# Substitutions in a nanobody designed against a polymer-forming cytoskeletal protein

The target is a polymer-forming cytoskeletal protein from Stappiaceae.

Target sequence: MKEFNGVSSSHYIADEDMDFHGIAEAGLTIRRGVTVNLHGILQGPVIVEPDASLTVFGLIEGEIDDRGGKIVVHGLTDKDAGENITP

Starting nanobody, numbered sequentially along the chain: QVQLVESGGGLVQPGGSLRLSCVDSRSILSSSVGNWYRQAPGKERELVAALFPSGKALYADSVKGRFTISRDNAKNTVYLQMRDLKPEDTAVYYCNLFDLREGTYPPWGQGTQVTVSS

The predicted pose of the binder on its target:
Amino acid sequence: MKEFNGVSSSHYIADEDMDFHGIAEAGLTIRRGVTVNLHGILQGPVIVEPDASLTVFGLIEGEIDDRGGKIVVHGLTDKDAGENITP
Amino acid sequence: QVQLVESGGGLVQPGGSLRLSCVDSRSILSSSVGNWYRQAPGKERELVAALFPSGKALYADSVKGRFTISRDNAKNTVYLQMRDLKPEDTAVYYCNLFDLREGTYPPWGQGTQVTVSS
Repeated sequence: MKEFNGVSSSHYIADEDMDFHGIAEAGLTIRRGVTVNLHGILQGPVIVEPDASLTVFGLIEGEIDDRGGKIVVHGLTDKDAGENITP
Repeated sequence: QVQLVESGGGLVQPGGSLRLSCVDSRSILSSSVGNWYRQAPGKERELVAALFPSGKALYADSVKGRFTISRDNAKNTVYLQMRDLKPEDTAVYYCNLFDLREGTYPPWGQGTQVTVSS
């Protein structure tokens, strides 16, 4: 599987199956039929296209827009859909 | 070399409280996600709580309303306040700081044992 271990300051497009270990600071789109295993951190919107698969072991801070994919969460996600909560 | 030191664990009765601390000798907490994990015997290590530099906190469903993650940047410390502890919270608790500027995970510390039994 492809691995990403860096920091993306722009919206990341996953167009092939991958293990994501880095940071997406401006969200991520998983293209149709693509499988992503997230071990890193996604900030901003996450778009799951039809037949895409997302397994979360890491963190998602932001809205998840499921457009007909499969999402399994073992890590942590923001269930308040895009709210920025200041302590 | 990064050195993370977890402390504050112990033996408590069900319903009790503990406050865990994680101290990092580097001054990077203000740019890092502070994370707490736990690992029970025979189980995989799991994320329990995370605190972003923005102040946004994320929690596992199993601990929501009972655990609170916080930070004190002046002391380079991340805290996990645990309340209403249950036997299923028994685990070794680990922290780490994930520096958002560098995108790398530090080595794990030794952790701190939390045991909840009557």

All structures and all effects of substitutions described here are computed predictions, not measurements.

## 1. F52->R/L100->I

With F52->R/L100->I, predicted binding is weaker than for the starting nanobody, which serves as the reference. The binder trades an aromatic ring in CDR2 for a positive charge and shifts the branch point of a hydrophobic side chain in CDR3. Neither design has a reliable placement on the target, so contacts cannot explain the loss.

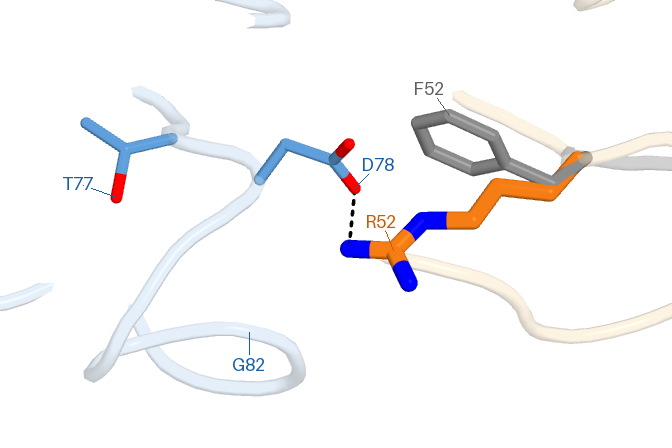
Binder substitution F52->R is shown near target T77, D78 and G82, with the old side chain superimposed in gray, the new one in orange and target residues in blue. In every panel, a dashed line is a polar contact in that particular model; the text follows the consensus of the predictions, so the two can differ.

## 2. N35->V/A50->L

N35->V/A50->L weakens predicted binding. The binder loses a polar amide in CDR1 and gains a larger aliphatic side chain in CDR2. Added hydrophobic bulk generally helps only where it meets a matching surface, and no dependable binding mode emerges here.

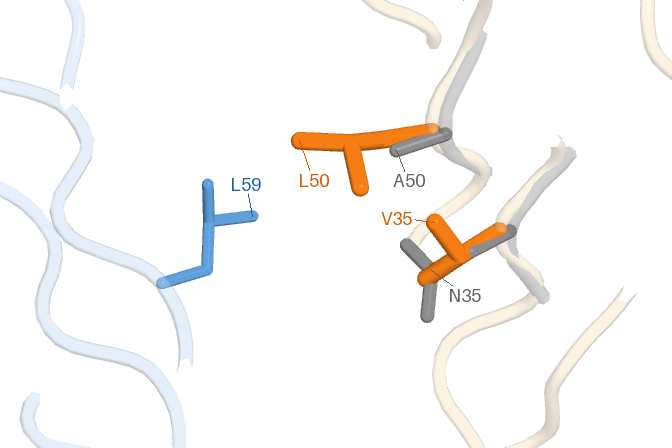
Binder substitutions N35->V/A50->L are shown in an overlay with target L59.

## 3. L58->T/L100->V

The design carrying L58->T/L100->V is predicted to bind more weakly than the reference. Two binder leucines, in CDR2 and CDR3, become shorter, beta-branched residues. A loss of nonpolar surface could contribute, but the complex is too uncertain to show where.

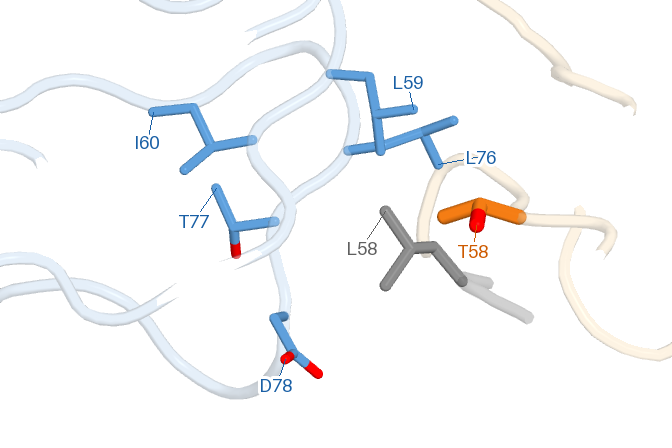
Binder substitution L58->T is shown with target L59, I60, L76, T77 and D78.

## 4. N35->F/K56->N

Predicted binding falls with N35->F/K56->N. An aromatic ring enters the binder's CDR1, while a long, positively charged side chain in CDR2 becomes a short, neutral amide. The binder's position remains unresolved, and the two effects cannot be separated.

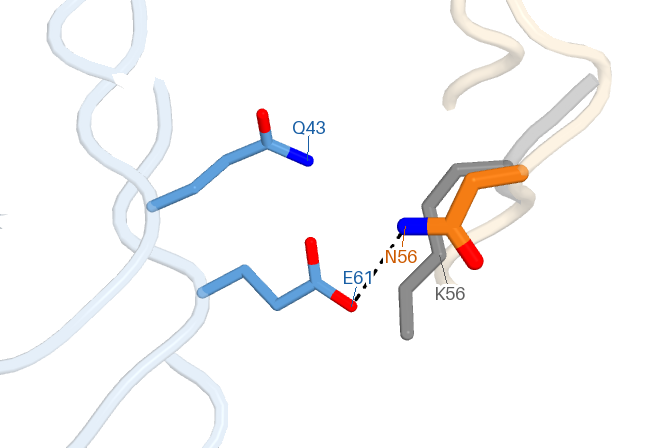
An overlay shows binder substitution K56->N beside target Q43 and E61.

## 5. G55->L/L58->V

G55->L/L58->V gives weaker predicted binding. Both substitutions lie in the binder's CDR2, where replacing glycine restricts the backbone and valine offers less reach than leucine. Either could alter how the loop meets the target, although there are no trustworthy contacts to compare.

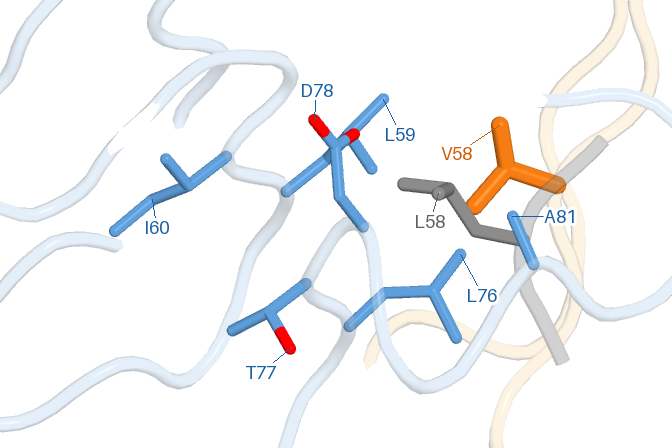
Binder substitution L58->V is shown among target L59, I60, L76, T77, D78 and A81.

## 6. V33->I/K56->N

For V33->I/K56->N, predicted binding is weaker than for the reference. The binder's CDR1 gains a methylene group, and CDR2 loses the same lysine as in design 4. The shared result is consistent with a useful role for binder K56, but neither design changes it alone or settles clearly on the target.

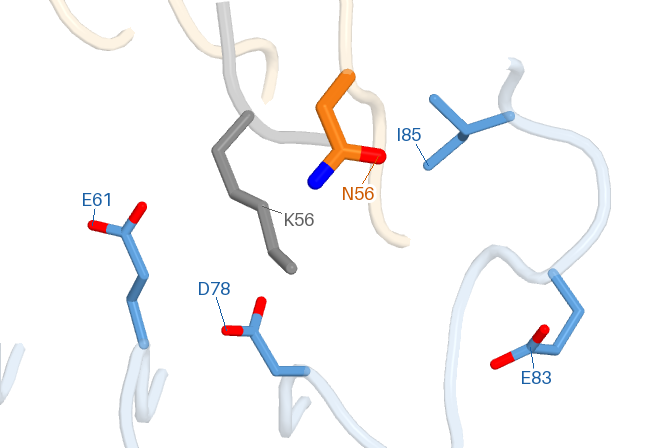
Binder substitution K56->N is shown with target E61, D78, E83 and I85.

## 7. A50->Q/G103->W

Introducing A50->Q/G103->W lowers predicted binding. Two very small binder residues give way to a polar amide in CDR2 and a bulky indole in CDR3. Crowding or reduced loop flexibility is possible, but the uncertain geometry establishes neither.

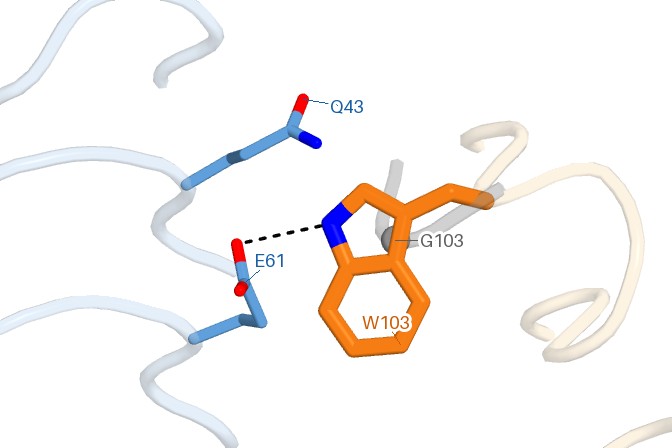
An overlay shows binder substitution G103->W near target Q43 and E61.

## 8. A50->L/S54->D

A50->L/S54->D is expected to bind more weakly than the reference. The binder's CDR2 gains bulk and a negative charge without finding a defined position on the target. Designs 2 and 7 also enlarge binder A50, which suggests a preference for a small residue, although each carries a second substitution.

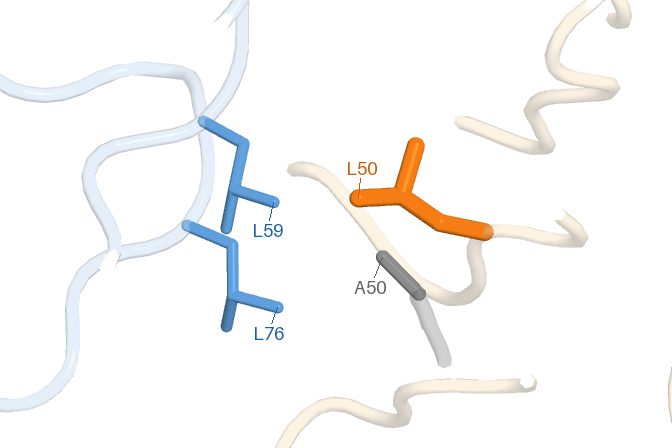
Binder substitution A50->L is shown beside target L59 and L76.

## 9. F98->G/Y105->P

Predicted binding weakens with F98->G/Y105->P. The binder's CDR3 loses two aromatic rings, and its backbone becomes freer at one position and more constrained at the other. Surface and loop shape may both change, but neither design supplies reliable contacts to explain the result.

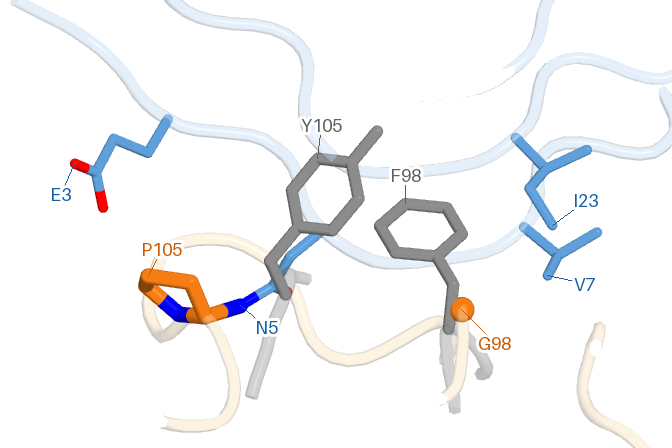
Binder substitutions F98->G/Y105->P are shown in an overlay with target E3, N5, V7 and I23.

## 10. F52->L/R101->H

F52->L/R101->H reduces predicted binding, leaving the starting nanobody as the reference. Binder position 52 stays hydrophobic but loses its ring, and a CDR3 arginine becomes a shorter, mostly neutral histidine. Together with design 1, this tentatively favors an aromatic residue at 52, though the binding mode is still undefined.

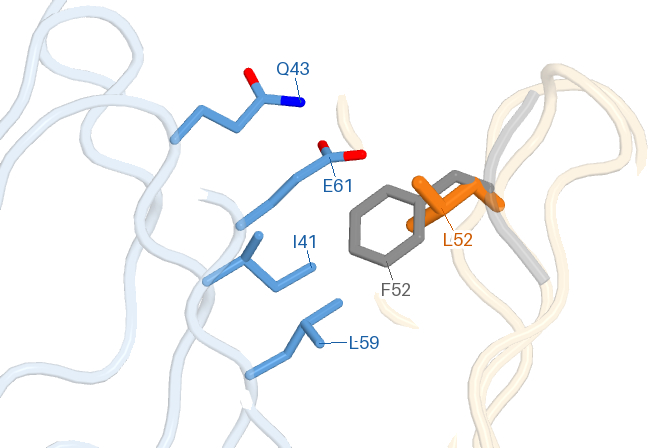
Binder substitution F52->L is shown with target I41, Q43, L59 and E61.

## 11. Y59->F/E102->R

With Y59->F/E102->R, predicted binding is much stronger, and this design becomes the reference. The previously unsettled binder now adopts a defined position. In CDR2, binder F59 forms a backbone-to-backbone hydrogen bond with target D80 and rests against target G82 and N84. In CDR3, binder R102 only grazes target G6 and V7.

Phenylalanine keeps the ring of tyrosine without its hydroxyl, which may allow close packing without burying a polar group. The contacts make binder position 59 the likelier source of the gain, but the accompanying charge reversal at 102 could also contribute.

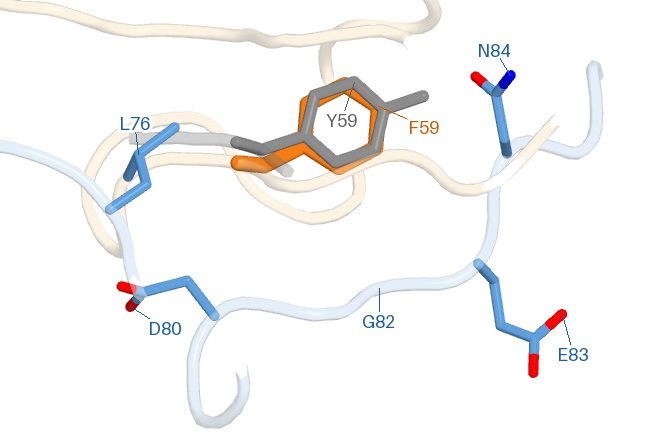
Binder substitution Y59->F is shown with target L76, D80, G82, E83 and N84.

## 12. A57->L/F59->L

Against the new reference, A57->L/F59->L weakens predicted binding and is not retained. The backbone hydrogen bonds from binder position 57 to target G82 and from binder position 59 to target D80 both survive. However, binder L57 lacks the alanine's contact with target N84, and binder L59 lacks the phenylalanine's contacts with target G82 and N84. Binder framework residue T68 also loses touch with target N84.

Backbone pairing therefore seems to provide only part of the fit. A small side chain near a flat ring may suit the surface around target N84 better than two branched leucines.

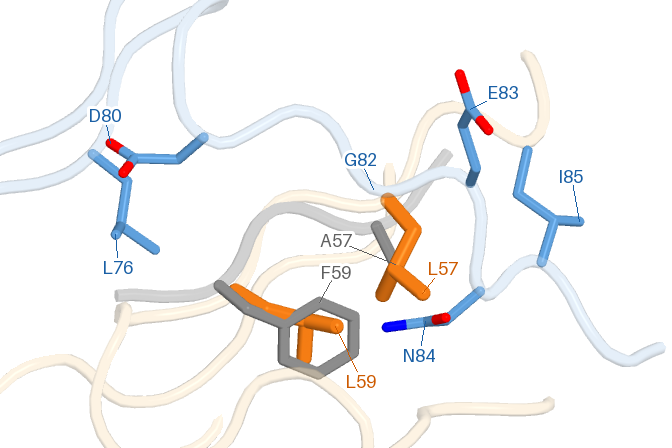
Binder substitutions A57->L/F59->L are shown with target L76, D80, G82, E83, N84 and I85.

## 13. L58->V/F59->Y

L58->V/F59->Y makes predicted binding much weaker. In the reference, binder L58 lies against target L76, T77, D80 and A81, while binder F59 engages target D80, G82 and N84. After the substitutions, the binder can no longer be placed reliably.

Valine may be too short to fill the leucine's space, and tyrosine restores the hydroxyl present in all the earlier unsettled designs. Either change could account for the loss.

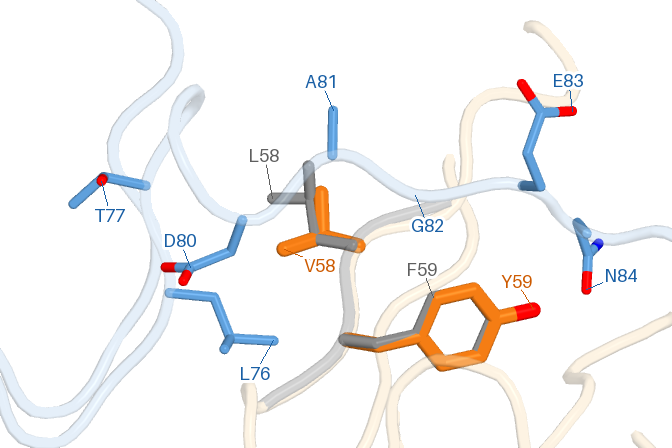
An overlay shows binder substitutions L58->V/F59->Y with target L76, T77, D80, A81, G82 and N84.

## 14. F98->H/G103->H

Predicted binding is weaker for F98->H/G103->H, so the reference stands. In CDR3, binder F98 covers target G22, I23 and I41, whereas H98 keeps only the contact with I41. Binder G103 merely brushes target G6, V7, H21, G22 and I23, while H103 sits more firmly against V7, G22 and I23.

The added packing thus brings no net benefit. One plausible reading is that the target's two isoleucines are better matched by a nonpolar phenyl ring than by smaller, polar imidazoles, though losing the flexible glycine may also carry a cost.

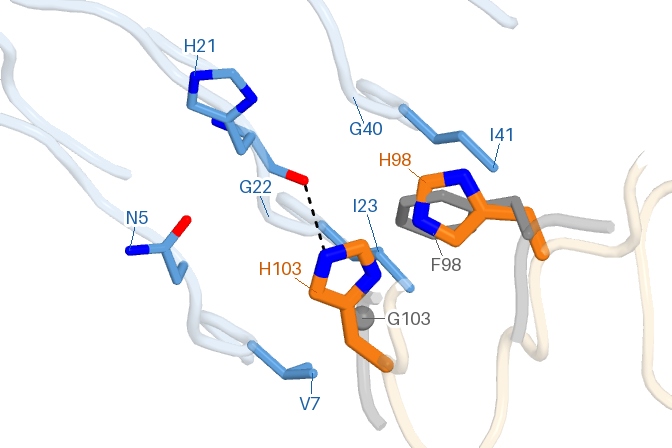
Binder substitutions F98->H/G103->H are shown with target V7, H21, G22, I23, G40 and I41.

## 15. L58->F/F59->Y

Predicted binding drops sharply with L58->F/F59->Y. As in design 13, the binder loses its defined position, so neither the packing of binder position 58 around target L76 and A81 nor the hydrogen bond from position 59 to target D80 can be assigned.

A smaller and a larger residue at binder position 58 give similar results when paired with Y59. The shared hydroxyl is the simplest explanation, but a strict preference for leucine at 58 also fits.

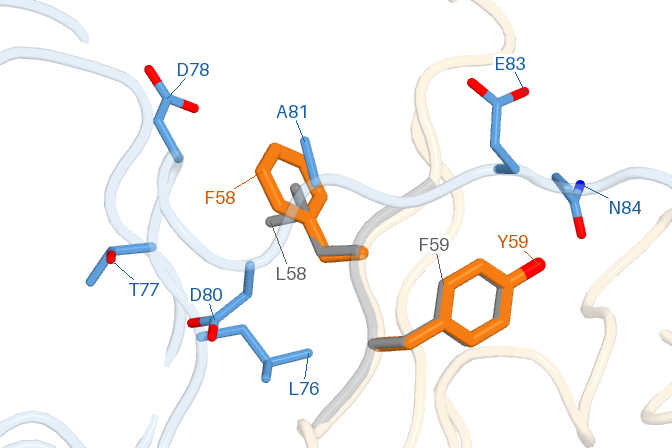
An overlay shows binder substitutions L58->F/F59->Y with target L76, T77, D78, D80, A81 and N84.

## 16. R101->E/P106->A

R101->E/P106->A greatly strengthens predicted binding, and both substitutions enter the reference. Neither CDR3 position makes substantial contact. Binder residue 101 only skims target V7, whether arginine or glutamate, and residue 106 has no consistent target partner as proline or alanine.

The differences appear elsewhere. Binder Y105 now lies against target H39 and G40, and binder framework residue K64 gains contact with target G82 while losing a hydrogen bond to the backbone of target K79. Removing the neighboring proline may free binder Y105 to reach the target, or the charge reversal may reshape the loop. The contacts do not distinguish these indirect explanations.

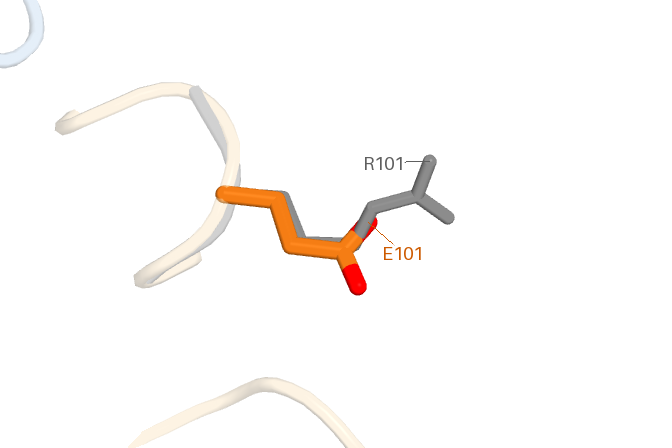
Binder substitution R101->E is shown with no target residue near enough to be drawn.

## 17. A57->L/R102->F

With A57->L/R102->F, predicted binding is much weaker, and the reference is kept. Binder A57 touches target N84 in this reference; L57 keeps that contact and adds packing with target E83 and a backbone hydrogen bond to target G82. Binder position 102 stays in marginal contact with target G6 and V7. Elsewhere, binder F59 loses contact with target N84, and binder K64 exchanges its packing against target G82 for a hydrogen bond to the backbone of target A81.

As in design 12, leucine at binder position 57 coincides with lost contact between position 59 and target N84, suggesting that its bulk disturbs nearby packing. Removing a positive charge from the binder may also matter against this acidic target.

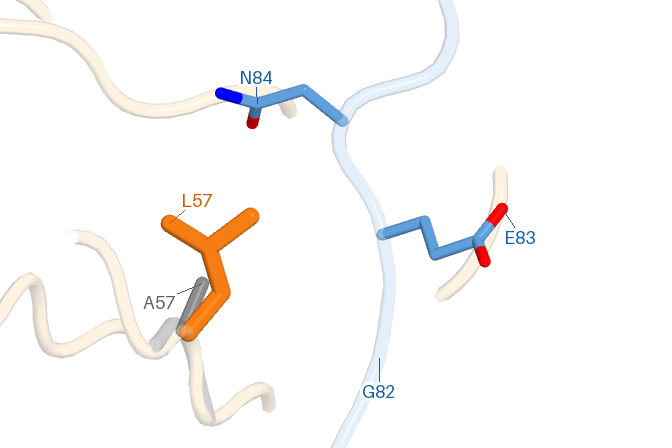
Binder substitution A57->L is shown beside target G82, E83 and N84.

## Final design and what the predictions favor

The best design overall is design 16, which carries Y59->F/R101->E/E102->R/P106->A. Its predicted binding is much stronger than that of the starting nanobody, and its interface is modelled with moderate confidence.

Final sequence: QVQLVESGGGLVQPGGSLRLSCVDSRSILSSSVGNWYRQAPGKERELVAALFPSGKALFADSVKGRFTISRDNAKNTVYLQMRDLKPEDTAVYYCNLFDLERGTYAPWGQGTQVTVSS

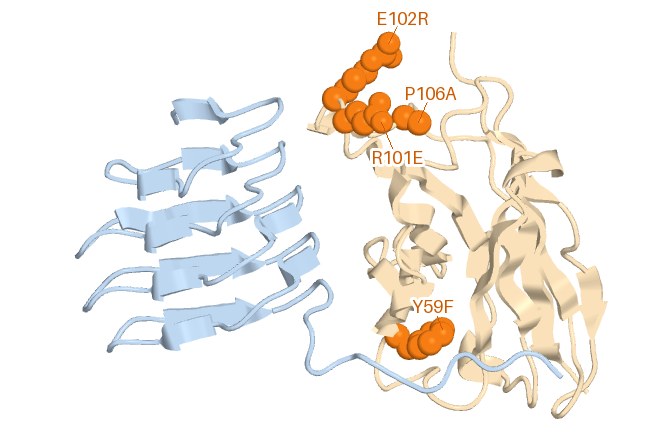
The whole final complex is shown with the target in pale blue, the binder in pale orange and the side chains that differ from the start as orange spheres.

The predictions favor a binder whose CDR2 fits closely along the target's C-terminal segment. This means a small residue at binder position 57 against target N84, leucine at 58 against target L76, T77, D80 and A81, and phenylalanine at 59 against target G82 and N84, with its backbone bonded to target D80. Binder framework residues K64, T68, I69 and R83 extend this contact.

Nonpolar binder side chains cover the target's hydrophobic surface: L47, A50 and F52 meet target L59, while V33 and F98 meet target I41. A positive charge suits binder position 56, where lysine forms salt bridges with target E61 and D78. In CDR3, the predictions favor aromatic residues at 98 and 105, with binder Y105 hydrogen-bonded to the backbone of target H39. Binder E101, R102 and A106 accompany the gains despite little or no direct contact.

Because every design changes two residues, preferences at single positions remain inferences. Within that limit, the predictions argue most strongly against tyrosine at binder position 59 and leucine at 57. They also disfavor replacing binder L58, enlarging A50, neutralizing K56 or removing the phenyl rings at 52 and 98.